Designing a minibinder against ribosomal RNA large subunit methyltransferase H

The target is ribosomal RNA large subunit methyltransferase H from Candidatus Falkowbacteria, or possibly one domain of it.

Target sequence: MLDITLLIIGKVKEKYWQEALAEYSKRLSPYVRLRIKELAATPFSENNKIQSKELEAKRIVEYLESSSVKKNSAQVYLLAERGKMFNSPDFALWLEKTQPLVLVLGGTLGFSDELYRRYPQISLSPLTFPHELARVVVLEQIYRATTILNNKNYHY

Starting minibinder, 92 residues: HHSSSASLRRLFRALRSFARQFLAAIFPSDRRRGREAVREVERAIRALARRGLSAEREFLRNVERILRRFGVNRDYRDLFLSIQRVLARIAH

The predicted pose of the binder on its target:
């Protein structure tokens, strides 16, 4: 059974996105112990984006260095366009070997340079999605990975 | 709550919002082409809304045909359709 935490920056506001995340969580539940941890996004304006991004990064690091994450010996990755790209079969194999996983999905600001230096990155698409859509896309990719792992097991 | 008129309107708004955001990501440099693709998919969503969720299979085939006509590659078509299928099933 996979053990995955999605660390998301910013609340899911729209009810239909909340319903979509809940449906994916239900579909994943036989295969994945899934936790979704929400951290508050840092408010910003054009004049303070860099400062707000750095404050947001500090809260992310504080969570990742917390005893709950550290005690689990979780492997931490950022979801970012610059990260290692996977096709679906390779992602499934990587996911199976990379447990427990904390996958960090950034907010509107993106990740600070410090976060990019501290944590490895993966990419599941060359496309850039708005945050709420990105969460659904990630869950679909995880679901595909579980389907691949289960189907290969049944065929062998 | 699954069959209410309000729940169905939220669902179809979700299908439209997803389509707009996803297709904008596919056509970042060709916004006219992206808007044309959205209009075609929104037409299919409106037909699904009128005919009901029993027309889901026809809806997904139509959307796949639209995406192929606009040159969306197979991996992105498969991803789009998988998520649309999940969103359509929330009301069931």
């Amino acid at each position: 059974m996979l053990d995955i935490t999605l660390l998301i920056i910013g609340k899911v506001k729209e009810k239909y996105w909340q319903e979509a995340l809940a449906e994916y969580s239900k579909r994943l539940s036989p295969y994945v112990r899934l936790r979704i941890k929400e951290l508050a996004a840092t408010p910003f304006s054009e004049n303070n984006k860099i400062q707000s991004k750095e404050l947001e990064a500090k809260r992310i690091v504080e969570y990742l260095e917390s005893s709950s994450v550290k005690k689990n010996s979780a492997q931490v990755y950022l979801l970012a366009e610059r990260g290692k790209m996977f096709n679906s079969p390779d992602f499934a194999l990587w996911l199976e070997k990379t447990q427990p996983l904390v996958l960090v999905l950034g907010g509107t600001l993106g990740f600070s340079d410090e976060l990019y230096r501290r944590y490895p990155q993966i990419s599941l698409s060359p496309l850039t999605f708005p945050h709420e859509l990105a969460r659904v896309v990630v869950l679909e990719q995880i679901y595909r990975a579980t389907t691949i792992l289960n189907n290969k097991n049944y065929h062998y | 709550h699954h069959s209410s008129s309000a729940s169905l309107r939220r669902l179809f708004r979700a299908l439209r919002s997803f389509a707009r955001q996803f297709l904008a990501a596919i056509f970042p440099s060709d916004r006219r082409r992206g808007r044309e693709a959205v209009r075609e998919v929104e037409r299919a969503i409106r037909a699904l809304a009128r005919r009901g969720l029993s027309a889901e299979r026809e809806f997904l085939r139509n959307v796949e045909r639209i995406l192929r006509r606009f040159g969306v590659n197979r991996d992105y078509r498969d991803l789009f359709l998988s998520i649309q299928r999940v969103l359509a099933r929330i009301a069931h």

The target's site combines nonpolar and aromatic residues, including Tyr16, Trp17, Phe129, Leu133 and Val136, with charged ones such as Glu19, Glu23, Arg27, Glu140 and Arg144. The binder meets it with helices 1 and 4. All structures and outcomes here are computed, and none has been checked by experiment.

Each step makes one or more replacements in the reference, the best binder so far.

Problem: Would you expect A14G, in helix 1, to destabilise the complex?

Solution: No, the complex is predicted to be more stable, and this variant becomes the reference. Glycine gives up most of alanine's contact with target Tyr16. Binder Ser17 loses its hydrogen bond to that tyrosine while binder Leu87 settles against it, so removing the methyl may let the helices seat differently.

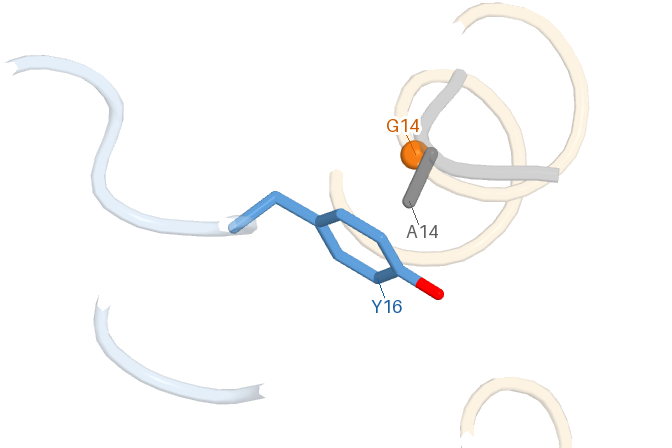
A14G beside target Tyr16, with the old side chain gray, the new one orange and target residues blue. The close-ups each come from a single predicted structure, whose polar contacts are dashed; the discussion ignores those that don't recur across predictions.

Problem: True or false: Q21E/F22M/I26V/I90A binds about as well as the reference?

Solution: False; predicted binding is worse. In helix 1, positions 21 and 22 both lose target Leu133, while 26 stays marginal. In helix 4, Ala90 keeps target Glu19 but loses Ala20 and Glu23. Thinner packing may be responsible.

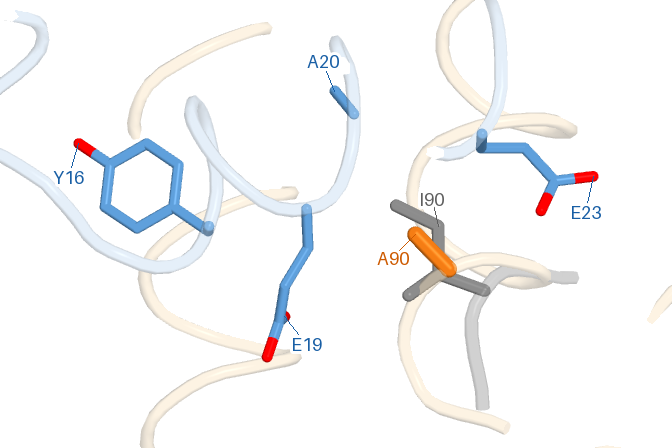
I90A with target Tyr16, Glu19, Ala20 and Glu23.

Problem: Is binding up, down or flat after I26V alone?

Solution: Flat, by prediction, so the reference stands. Either side chain only grazes target Leu127, which suggests little depends on the extra carbon.

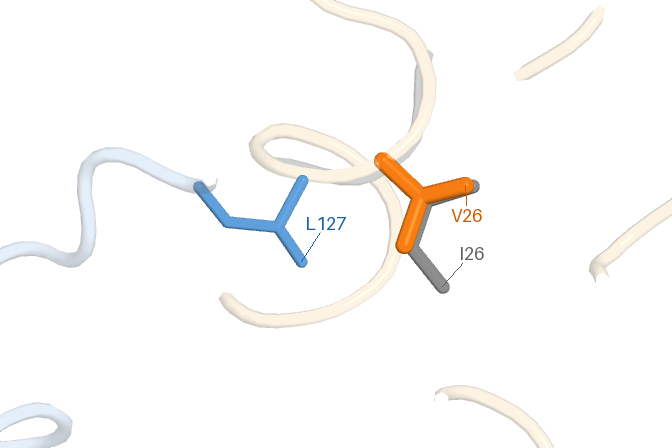
I26V beside target Leu127.

Problem: How does Q21V/A25T/S82Y/L87Y bind compared with the reference?

Solution: Far more weakly, as modelled. In the reference, Gln21 and Ala25 meet the target's Phe129–Pro130 loop, Ser82 hydrogen-bonds to target Arg144, and Leu87 rests on target Tyr16 and Ala20. Two tyrosines may overcrowd helix 4's face, but the variant cannot be placed reliably enough to tell.

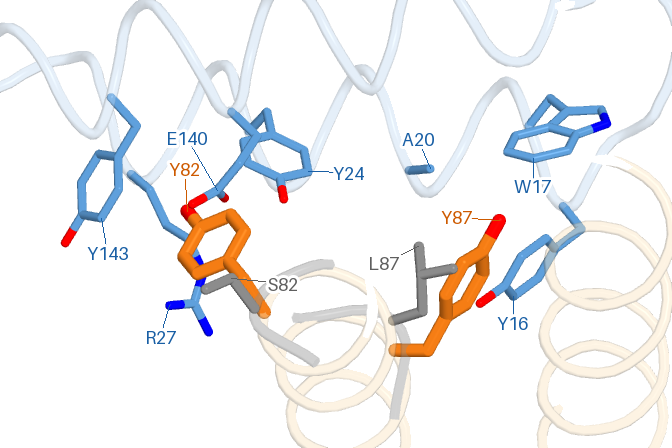
S82Y/L87Y laid onto the reference pose, with target Tyr16, Trp17, Ala20, Tyr24 and Glu140.

Problem: Could Q21E/E36A/S82D/I90A boost affinity?

Solution: No, predicted affinity falls. Binder Asp82 forms a salt bridge with target Arg144 but sits near the like charge of Glu140, which may offset the gain. Binder Glu21 loses target Leu133, and binder Ala90 loses target Ala20. Position 36, in helix 2, makes no lasting contact.

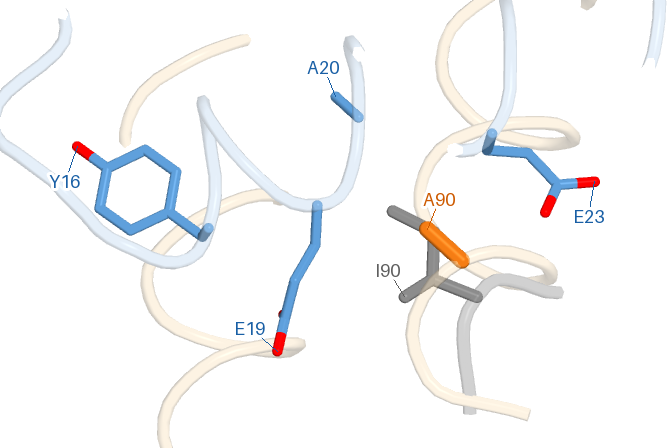
I90A among target Tyr16, Glu19, Ala20 and Glu23.

Problem: Which tag fits S82M: better, worse or tie?

Solution: Worse, by a large computed margin. Methionine reaches target Tyr154 and Tyr156, but target Arg144 loses both its hydrogen bond with serine and its backbone hydrogen bond with binder Asp78. The added packing seems a poor trade for a small polar side chain.

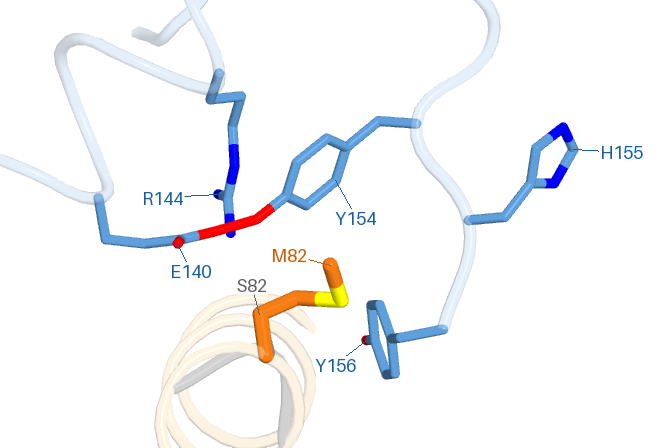
S82M with target Glu140, Arg144, Tyr154, His155 and Tyr156.

Problem: Would you expect F22L to destabilise the complex?

Solution: Yes, predicted stability drops sharply. Phenylalanine spans target Phe129 and Leu133, whereas leucine reaches only Phe129. The broad ring probably fills this nonpolar patch better.

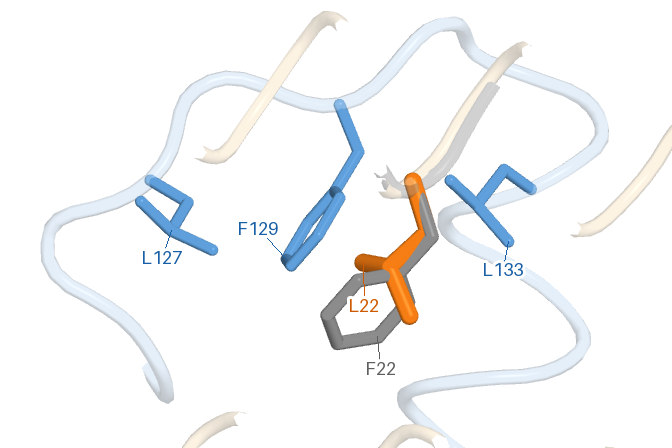
F22L with target Leu127, Phe129 and Leu133.

Problem: S17A/I90A and the reference bind about equally. True or false?

Solution: True, as predicted here, and neither replacement is kept at this step. Binder Ala17 and Arg13 pick up target Tyr16 as binder Leu87 leaves it, and position 90 loses target Ala20. Gains and losses may cancel.

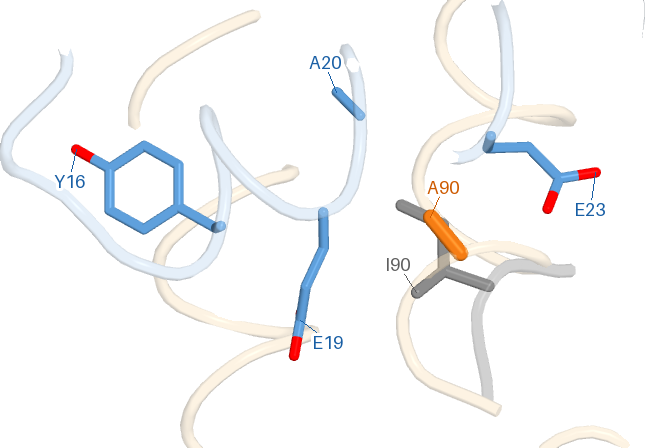
I90A near target Tyr16, Glu19, Ala20 and Glu23.

Problem: Up, down or flat: where does S17A/I26V/R89A/I90A take binding?

Solution: Up, by prediction, and all four replacements enter the reference. Binder Arg89, in helix 4, lies near the equally positive target Arg27; alanine removes that charge and rests against target Glu23. Binder Ala17 meets target Tyr16, and binder Leu87 gains target Trp17. The other replacements tie in earlier steps, so relief of repulsion is a plausible cause, although R89A is not tested alone.

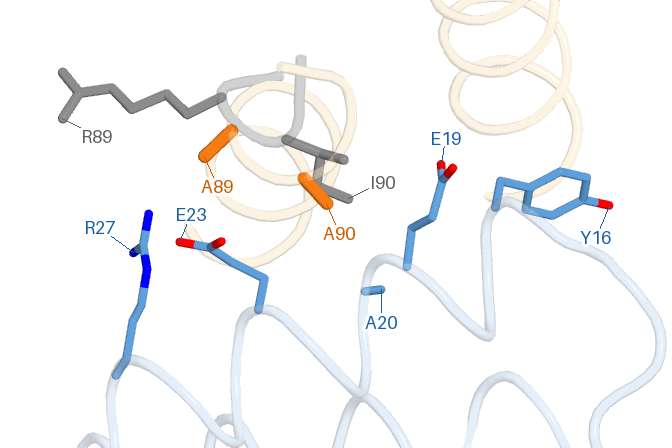
R89A/I90A with target Tyr16, Glu19, Ala20, Glu23 and Arg27.

Problem: How does Q21E/V86A compare with this new reference?

Solution: It is predicted to bind more weakly. Binder position 21 still meets target Pro130. In helix 4, Val86 touches target Ala20, Glu23 and Tyr24, but alanine retains only Tyr24, possibly leaving a gap.

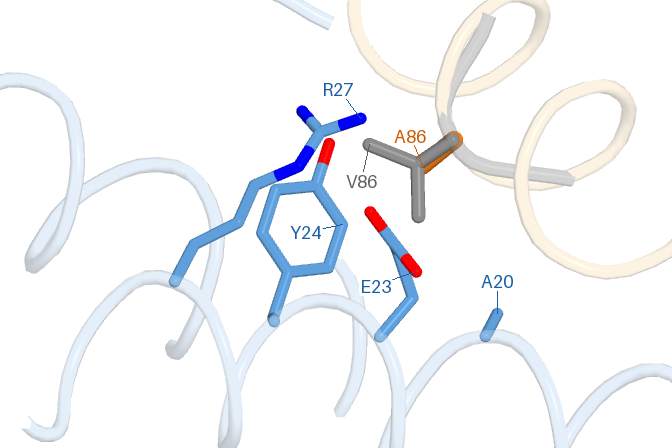
V86A with target Ala20, Glu23, Tyr24 and Arg27.

Problem: Could V86A by itself strengthen binding?

Solution: No, predicted binding falls steeply. The same contacts vanish, and binder Ile83 also loses target Val136, suggesting that valine's branched side chain helps seat helix 4. The contacts do not explain why the loss is milder alongside Q21E.

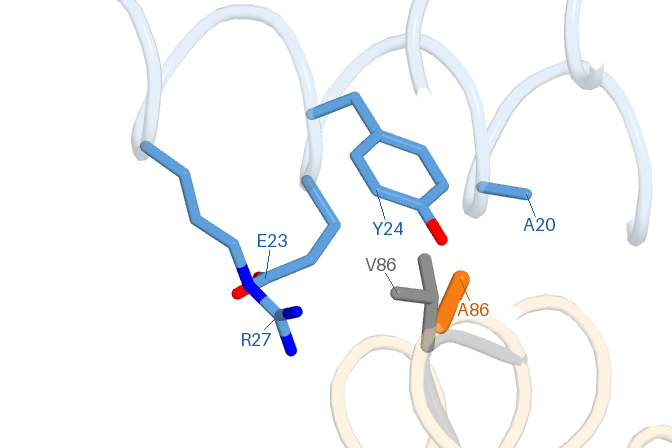
V86A facing target Ala20, Glu23, Tyr24 and Arg27.

Problem: Is R13K/A17P/Q21F/F22L better, worse or a tie?

Solution: Far worse, as computed. Binder Lys13 gains target Tyr16 and binder Phe21 gains target Leu133, but position 17 nearly loses that tyrosine. Proline may distort helix 1, and F22L is costly alone in an earlier reference, but their shares cannot be separated here.

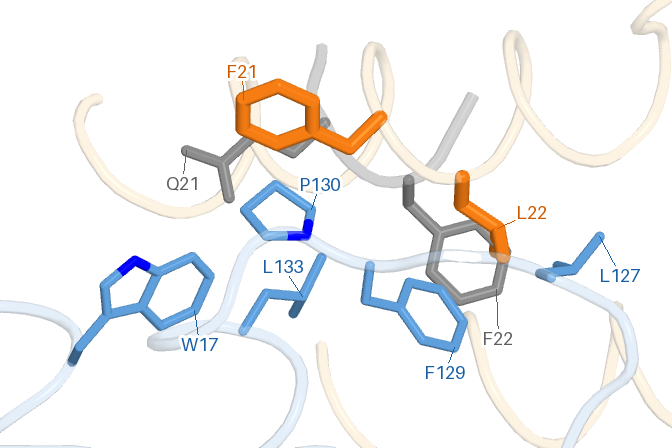
Q21F/F22L with target Trp17, Leu127, Phe129, Pro130 and Leu133.

Problem: Would you expect Q21F/I83K to destabilise the complex?

Solution: Yes, the predicted loss is severe, and no dependable arrangement emerges. In the reference, Gln21 meets target Pro130, and Ile83 of helix 4 lies against target Val136, Val137 and Glu140. Burying lysine's charge against the valines is a possible cause.

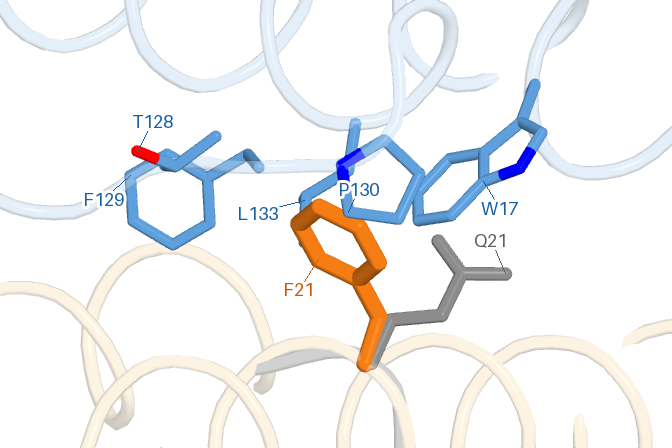
Q21F laid onto the reference pose, with target Trp17, Phe129, Pro130 and Leu133.

Problem: True or false: R65E leaves binding about where it is?

Solution: True, by prediction, and the reference stays. Position 65, in helix 3, has no lasting target contact with either charge, which probably explains the tolerance.

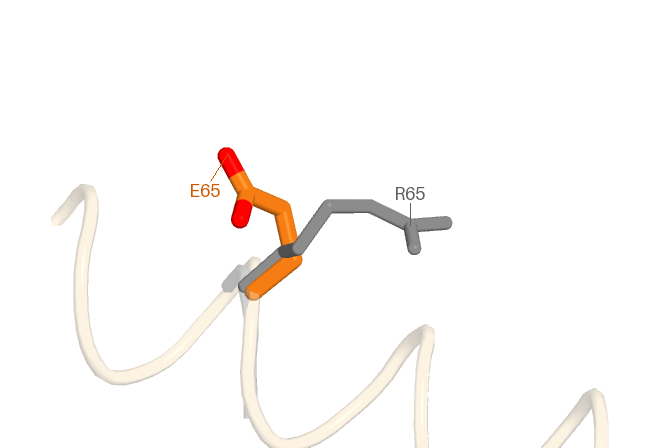
R65E, with no target residue near enough to draw.

Problem: Does binding go up, go down or stay flat with F22S/D78R/V86G/A90M?

Solution: Predicted binding goes far down, and the variant's placement is uncertain. Serine and glycine remove side chains that cover target Phe129 and Tyr24. Arginine puts positive charge at a position that meets target Arg144, and methionine adds bulk where alanine meets target Glu19 and Glu23. Any of these could contribute.

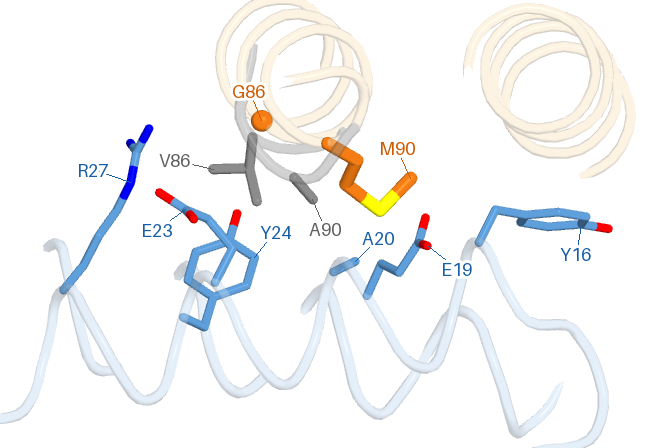
V86G/A90M laid onto the reference pose, with target Glu19, Ala20, Glu23 and Tyr24.

Problem: How does F18L/A88I bind relative to the reference?

Solution: More tightly, as modelled, and both replacements are kept. Leu18, in helix 1, retains phenylalanine's contacts with target Trp17 and Leu133, while position 88, in helix 4, stays off the interface. Binder Arg13, Phe22 and Leu79 gain target Tyr16, Leu127 and Val137, respectively, and binder Ile83 loses target Glu140. The fit may shift subtly, but neither replacement can take sole credit.

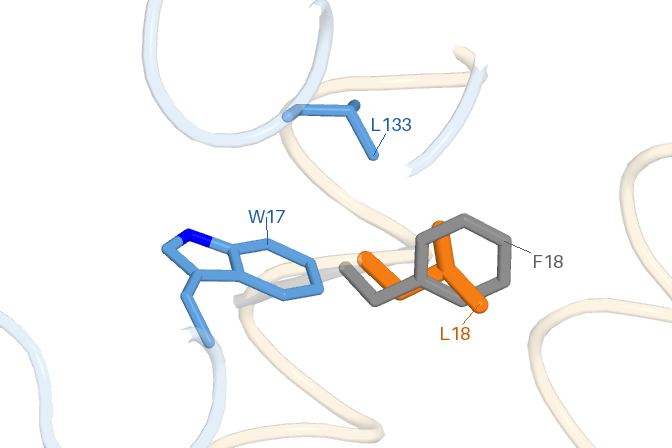
F18L with target Trp17 and Leu133.

The best design overall carries A14G/S17A/F18L/I26V/A88I/R89A/I90A. It is predicted to bind far better than the starting design, with a confidently modelled interface.

Final sequence: HHSSSASLRRLFRGLRALARQFLAAVFPSDRRRGREAVREVERAIRALARRGLSAEREFLRNVERILRRFGVNRDYRDLFLSIQRVLIAAAH

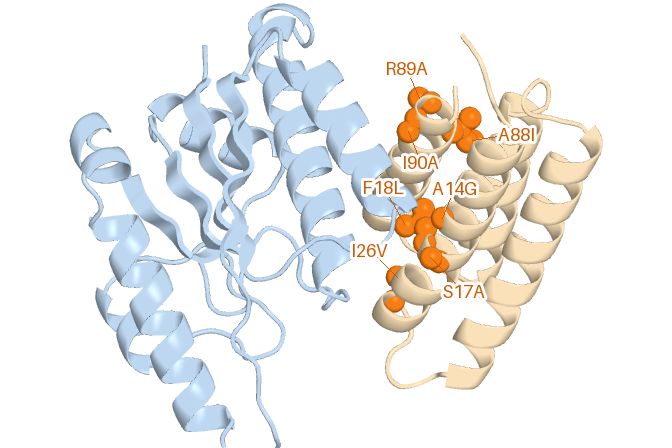
The final complex, with the target pale blue, the binder pale orange and side chains that differ from the start as orange spheres.

What does this target want from a binder? The predictions favor a largely nonpolar face across two helices. On helix 1, that means Leu18 against target Trp17 and Leu133, an aromatic Phe22 against target Leu127 and Phe129, and small residues at 14 and 17 near target Tyr16. On helix 4, it means branched side chains: Leu79 and Ile83 around target Val137, Val86 against target Ala20, Glu23 and Tyr24, and Leu87 against target Tyr16 and Trp17.

The favored design also keeps a salt bridge from binder Arg10 to target Glu19, a small neutral serine at 82 beside target Glu140, and alanine at 89 in place of a positive charge near target Arg27. The predictions argue against shrinking binder positions 22 or 86 and against bulk at 82. Less certainly, because these replacements come in combinations, they disfavor acidic residues at 21 or 82, lysine at 83 and proline at 17.